A glutamate in a loop of the target had mixed company: the starting nanobody offered it a lysine and an asparagine, but also an aspartate of like charge. The target was a nucleotidyl transferase AbiEii/AbiGii toxin family protein from Acetobacter pasteurianus, possibly a single domain of it.

Target sequence: MGADTTLTPEEQYHVEIMTAIVRGLKDTPYVLKGGTALLLGYGLDRFSEDLDFDAEKPLNLEAKIRACIPDGTEILTIRNPKQTETVSRYVVQFTDGRHVRSLKIETSMRTPCPAEQINIINGMQISSVSRIIDGNGRTHSHS

Starting nanobody: QVQLQESGGGLVQAGGSLRLSCAASGNIDDDYIYGWYRQAPGKEREFVAAIPVDGVTKYADSVKGRFTISRDNAKNTVYLQMNSLKPEDTAVYYCASDNNKYWGQGTQVTVSS

Predicted complex (target, then binder):
Amino acid sequence: MGADTTLTPEEQYHVEIMTAIVRGLKDTPYVLKGGTALLLGYGLDRFSEDLDFDAEKPLNLEAKIRACIPDGTEILTIRNPKQTETVSRYVVQFTDGRHVRSLKIETSMRTPCPAEQINIINGMQISSVSRIIDGNGRTHSHS
Amino acid sequence: QVQLQESGGGLVQAGGSLRLSCAASGNIDDDYIYGWYRQAPGKEREFVAAIPVDGVTKYADSVKGRFTISRDNAKNTVYLQMNSLKPEDTAVYYCASDNNKYWGQGTQVTVSS
Repeated sequence: MGADTTLTPEEQYHVEIMTAIVRGLKDTPYVLKGGTALLLGYGLDRFSEDLDFDAEKPLNLEAKIRACIPDGTEILTIRNPKQTETVSRYVVQFTDGRHVRSLKIETSMRTPCPAEQINIINGMQISSVSRIIDGNGRTHSHS
Repeated sequence: QVQLQESGGGLVQAGGSLRLSCAASGNIDDDYIYGWYRQAPGKEREFVAAIPVDGVTKYADSVKGRFTISRDNAKNTVYLQMNSLKPEDTAVYYCASDNNKYWGQGTQVTVSS
């Protein structure tokens, strides 16, 4: 199957913003998992548009997100529609004037990533491939 | 699955107005950004306007001050009010949502000089 997928300019922009956010969380308990972890850390040749994290405890991500966004991007809104003891969801909507995108950031506090399964790749805290595959029985439909 | 259906296109003289509607149905996410795009013959599809669930609307420079995007969440409908129309606005107008995963079939707008 060799899906030789070239990212569109819109997708490239989306990846740039996701990368900036993940790098900005490197020194926090947040560890990237899911499809975007495979894309950004391990060369998966399939666009993934959501950020999924494991963390020990929730942070107020709005200030972190605003601090990480590159010059040239305007944030249209940041929402936090779900916040419980074990789950957090943020929705970030942003633009560079040519593309208008929505990014969902979900965080689970149920099972933090063990230290031995955290890899640092290109300045990003990312879960090991084995943990992404073995610990996640079924990937959510983010396609 | 989401379906988007545009309506309200037609023929209008330069300087006139039209209002486009985009009705969304199916499995609608409350956080979708809706956008309007247009494509003239022989040209690439271009961005016109976008409306997030709340916050700041965004417009292409070529339509600022003339076009207004709005939404009615109770009806799952997005509108594009187009005023002071110019021949260069002639295009098929498309509604899109969910990071442009869903598109309507388009509605033709023709502005005569």

All structures and binding outcomes here were computed from predicted complexes, and none was measured. Numbering runs sequentially along each chain and follows no antibody scheme.

The glutamate, E49, faced the binder's CDR3, while CDR1 and CDR2 lay against target strands bearing L76, R79, Q93 and V100. Each trial made substitutions in the template, the best binder so far, which at first was the starting nanobody.

Trial 1 was I33F+N99S+K101S. In CDR1, I33 had packed against target Q93, V100 and S102. In CDR3, N99 had hydrogen-bonded to target E49 and the S102 backbone, and K101 had formed a salt bridge with E49. The variant was predicted to be far worse than the template, and no reliable pose emerged. Lost polar partners for E49 or crowding by phenylalanine could each have been responsible.

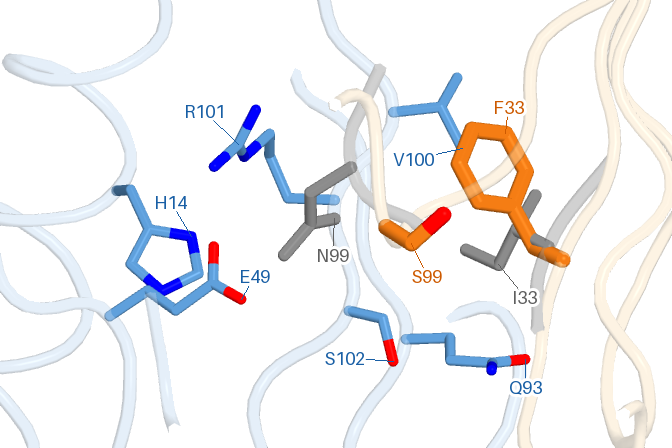
N99S and I33F laid onto the template's pose near target E49, Q93, V100 and S102, with old side chains gray, new ones orange and target residues blue. Here and below, any dashes link polar atoms that lie close in one sampled model; the text follows the consensus of the predictions, so the two can differ.

Trial 2 was D29N+D98R. D29 in CDR1 had grazed target K104, and D98 in CDR3 was the aspartate beside target E49. This form was modelled as gripping the target far less tightly. N29 found no steady partner and R98 only brushed E49, while the binder lost K101's salt bridge and its CDR2 contacts with target L76 and T77. Reversing the charge apparently brought no useful pairing, though either substitution could have caused the losses.

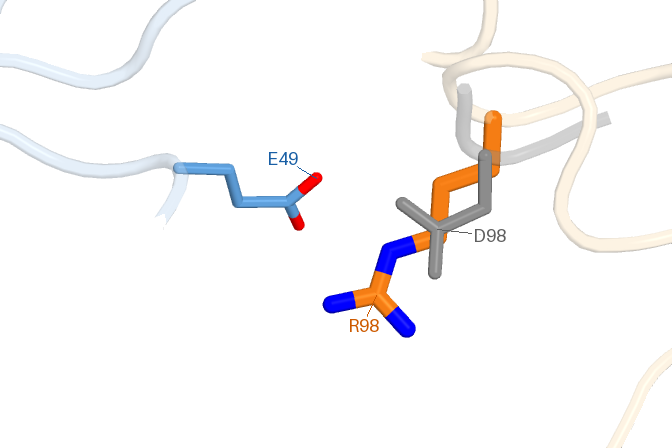
D98R beside target E49.

Trial 3 was Y32D, at a CDR1 tyrosine that had only skimmed target Q93. The modelled variant seemed a stronger binder and became the template. D32 skimmed Q93 just as lightly, so the contacts did not explain the gain.

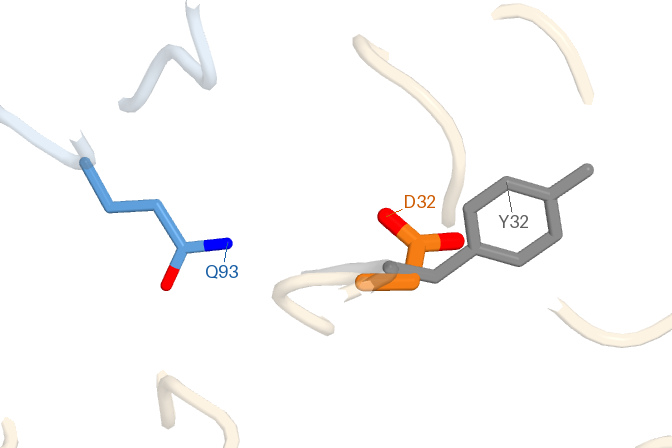
Y32D near target Q93.

Trial 4 was N99Y. Besides its bonds to target E49 and S102, the asparagine had made a backbone hydrogen bond to target R101 and packed against R101 and S102. The computed binding call was a large loss, with no dependable pose. Tyrosine probably could not reproduce the hydrogen bonds of a short amide in this space.

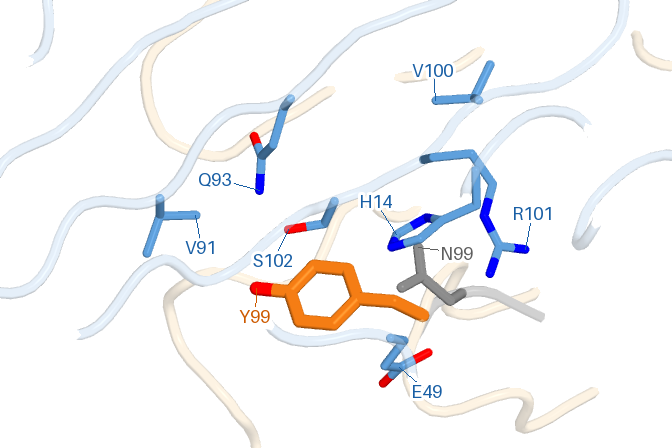
N99Y laid onto the template's pose near target E49, R101 and S102.

Trial 5 was P52L+K58S, both in CDR2. P52 had scarcely reached target L76, T77 and Q93, while K58 had formed a salt bridge with target E74 and rested on T95. Following these substitutions, the binder was predicted to bind more strongly, and it became the template. L52 now packed against L76, T77 and Q93, S58 met L76, and the binder's I33 and framework F47 gained contact with target R101 and R98, respectively. Better packing plausibly outweighed the loss of the E74 bridge, a bridge from binder D54 to target R79 and a backbone bond from binder V56 to L76. Neither substitution was tested alone.

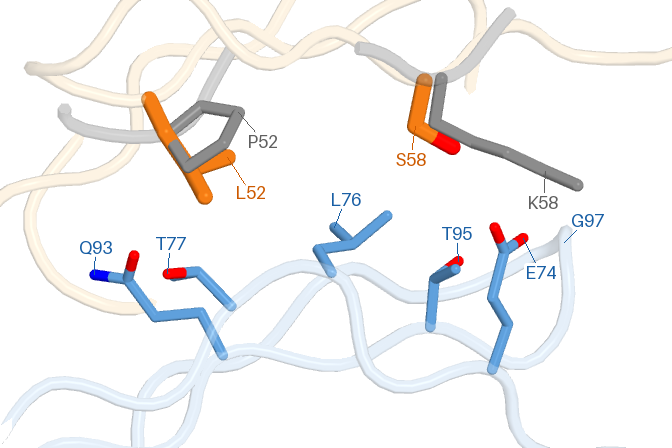
K58S and P52L among target E74, L76, T77, Q93 and T95.

Trial 6 was L52F+V53E+T57A, all in CDR2. L52 had lain against target L76, T77 and Q93, V53 had grazed target R79, and T57 had lacked a steady partner. Against the template, the prediction was much worse, and the binder could not be placed with confidence. Phenylalanine may have overfilled the leucine's space, but the other substitutions could also have contributed.

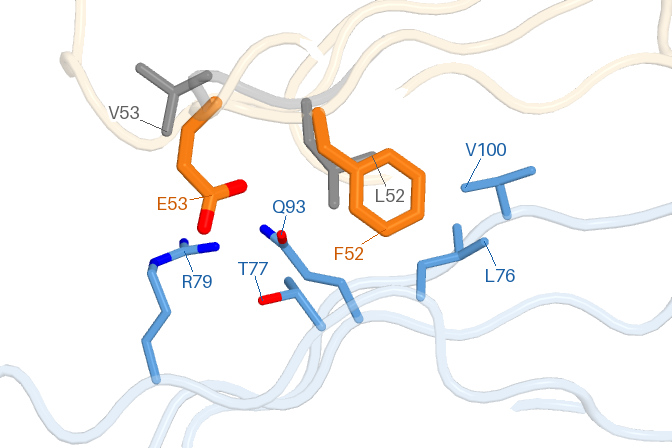
L52F and V53E laid onto the template's pose near target L76, T77, R79 and Q93.

Trial 7 was V56S+N99E. V56 in CDR2 had lightly touched target L76, and N99 had bonded to target E49, R101 and S102. This form was expected to hold the target far less tightly, and its pose was uncertain. A glutamate might have repelled E49, while serine offered less nonpolar surface to L76.

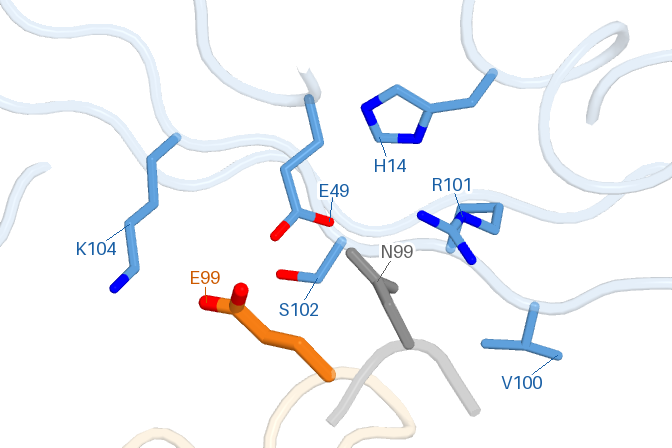
N99E near target E49, R101 and S102.

Trial 8 was D54V, at a CDR2 aspartate by then in only marginal contact with target T77 and R79. In the modelled complex, the variant seemed no different as a binder, so the template stayed. V54 was equally marginal, although binder V56 gained packing against T77. With its salt bridge already gone, the aspartate presumably had little left to contribute.

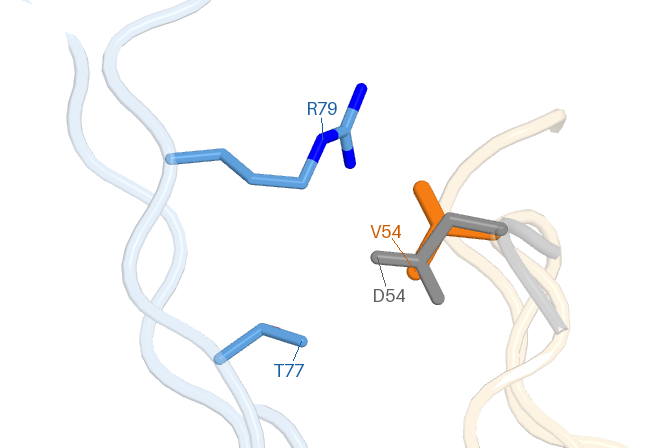
D54V near target T77 and R79.

Trial 9 was D29E+A50P. D29 had made no lasting target contact, and A50 in CDR2 had packed against target V100. The predicted effect on binding was a large loss. E29 remained unpaired and P50 still met V100, but binder I33 lost its packing on target R101. Proline, which restricts the backbone and lacks an amide hydrogen, may have distorted the start of CDR2, though its effect was not isolated.

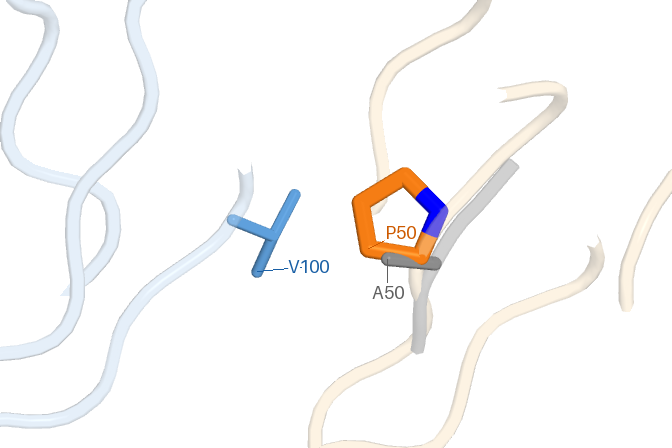
A50P against target V100.

Trial 10 was N99D, exchanging the amide that had bonded to target E49 and the S102 backbone for a carboxylate of similar size. After this substitution, predicted binding was far weaker, and no trustworthy pose was found. Size alone evidently did not suffice: aspartate lacks the amide's hydrogen-bond donor and would bring a negative charge toward E49.

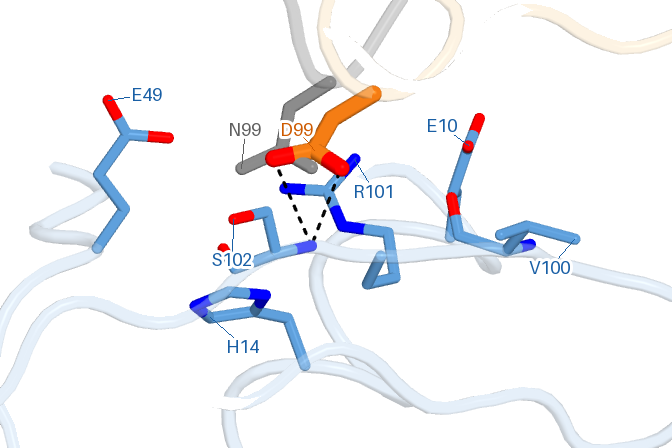
N99D near target E49, R101 and S102.

Trial 11 was A50L, enlarging the methyl group that had rested on target V100. The variant was computed to be far worse than the template and had no convincing pose. Leucine suits a valine partner chemically, so the likely problem was lack of room.

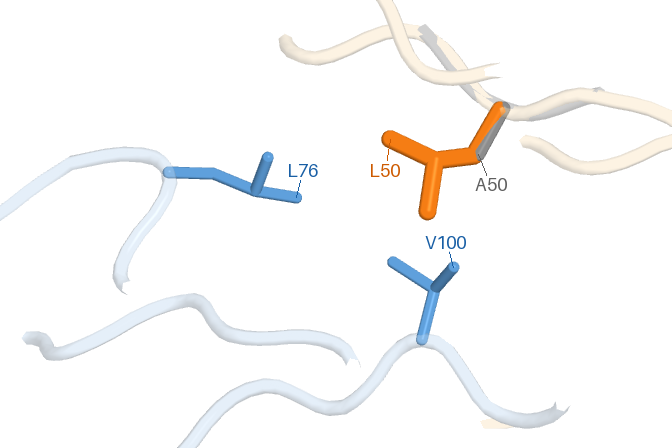
A50L laid onto the template's pose near target L76 and V100.

Trial 12 was N100R, at a CDR3 asparagine that had hydrogen-bonded to and packed against E10 on a target helix. This form was predicted to grip much less tightly. Yet R100 kept the packing and formed a salt bridge with E10 in place of the hydrogen bond. The contacts did not account for the loss, a reminder that a new charge pair need not improve a design.

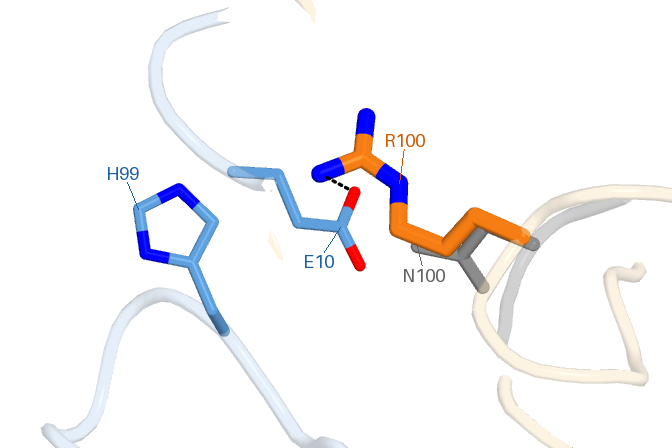
N100R near target E10 and H99.

Trial 13 was D31W+V56Y+N99H. D31 in CDR1 had formed a salt bridge with target R79, packed on V91 and made a backbone hydrogen bond to Q93. V56 had grazed target L76, and N99 had bonded to target E49, R101 and S102. The modelled variant appeared a far weaker binder, with no secure placement. Bulky rings may have crowded the interface, and tryptophan could not replace the charge facing R79.

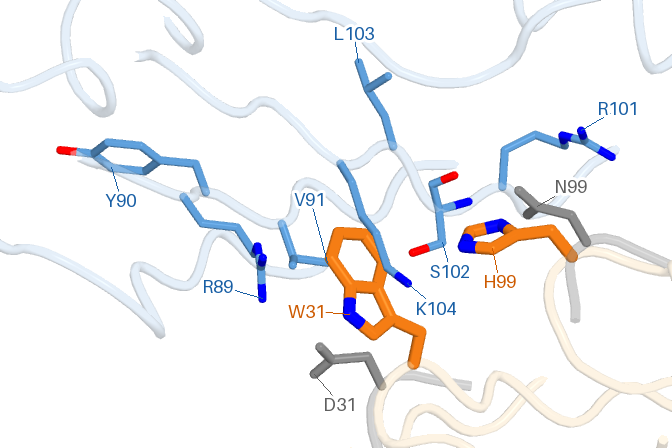
N99H and D31W laid onto the template's pose near target V91, R101 and S102.

Trial 14 was D29S+N99G. D29 had no regular target partner, whereas N99 had both bonded to and packed against target R101 and S102, besides bonding to E49. The computed call was a heavy loss of binding, without a credible pose. Removing the side chain at 99 was the likelier cause, in keeping with the earlier substitutions there.

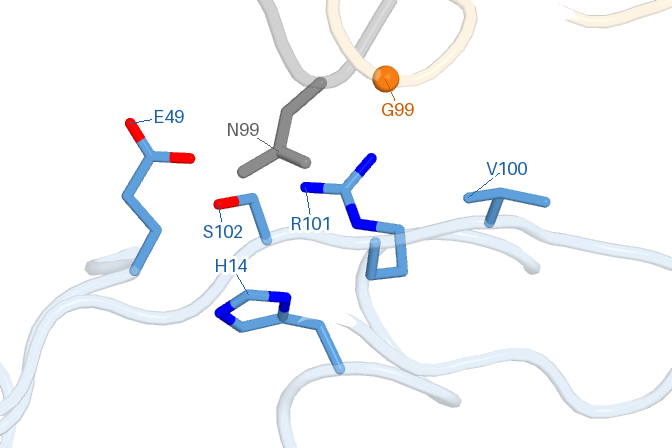
N99G near target E49, R101 and S102.

Trial 15 was D29G+D30E+V56I. Neither CDR1 aspartate had held a steady target contact, and V56 had just reached target L76. With these substitutions, the binder was expected to bind more strongly, and it became the template. G29 and E30 still lacked steady partners, but I56 packed against L76. Its extra carbon may have closed a gap, although an indirect effect through CDR1 could not be excluded.

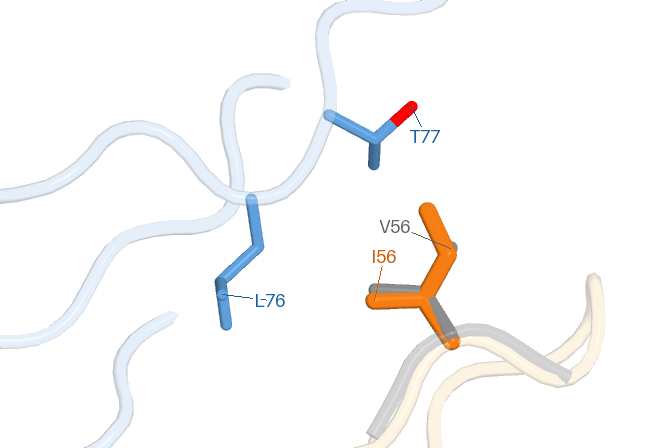
V56I beside target L76 and T77.

Trial 16 was E30M+L52F+S58L. E30 had no steady partner, L52 had packed against target L76, T77 and Q93, and S58 had been only brushing target L76, T95 and V100. The prediction was far worse than for the template, with no reliable pose. L52F had now appeared in two poor variants, suggesting limited room, but never alone.

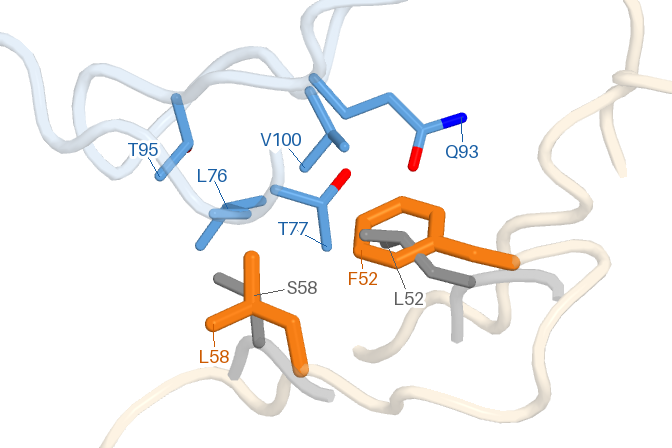
L52F and S58L laid near target L76, T77, Q93, T95 and V100.

The best design was therefore the template from trial 15, carrying D29G+D30E+Y32D+P52L+V56I+K58S. It was predicted to bind far better than the starting nanobody, with a confidently modelled interface.

Final nanobody: QVQLQESGGGLVQAGGSLRLSCAASGNIGEDDIYGWYRQAPGKEREFVAAILVDGITSYADSVKGRFTISRDNAKNTVYLQMNSLKPEDTAVYYCASDNNKYWGQGTQVTVSS

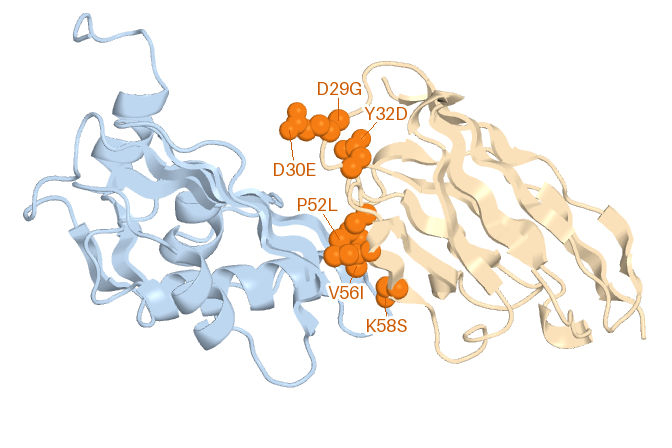
The whole final complex, with the target pale blue, the binder pale orange and side chains that differ from the start as orange spheres.

For this target, the predictions favored a polar CDR3 and closely fitted nonpolar side chains against the strands. Binder position 99 called for asparagine, bonding to target E49 and the S102 backbone, and position 100 did better with asparagine than arginine opposite target E10. The best design also kept salt bridges from binder K101 to target E49 and from binder D31 to target R79, though neither was tested alone.

Against the strands, the favored binder had I33 and F47 around target V100, a small alanine at 50, and L52 and I56 on target L76. It had serine at 58 and, for reasons the contacts left open, aspartate at 32, while position 54 accepted aspartate or valine. The predictions argued against replacing N99 or enlarging A50 and, less directly, against phenylalanine at 52, proline at 50 and arginine at 98.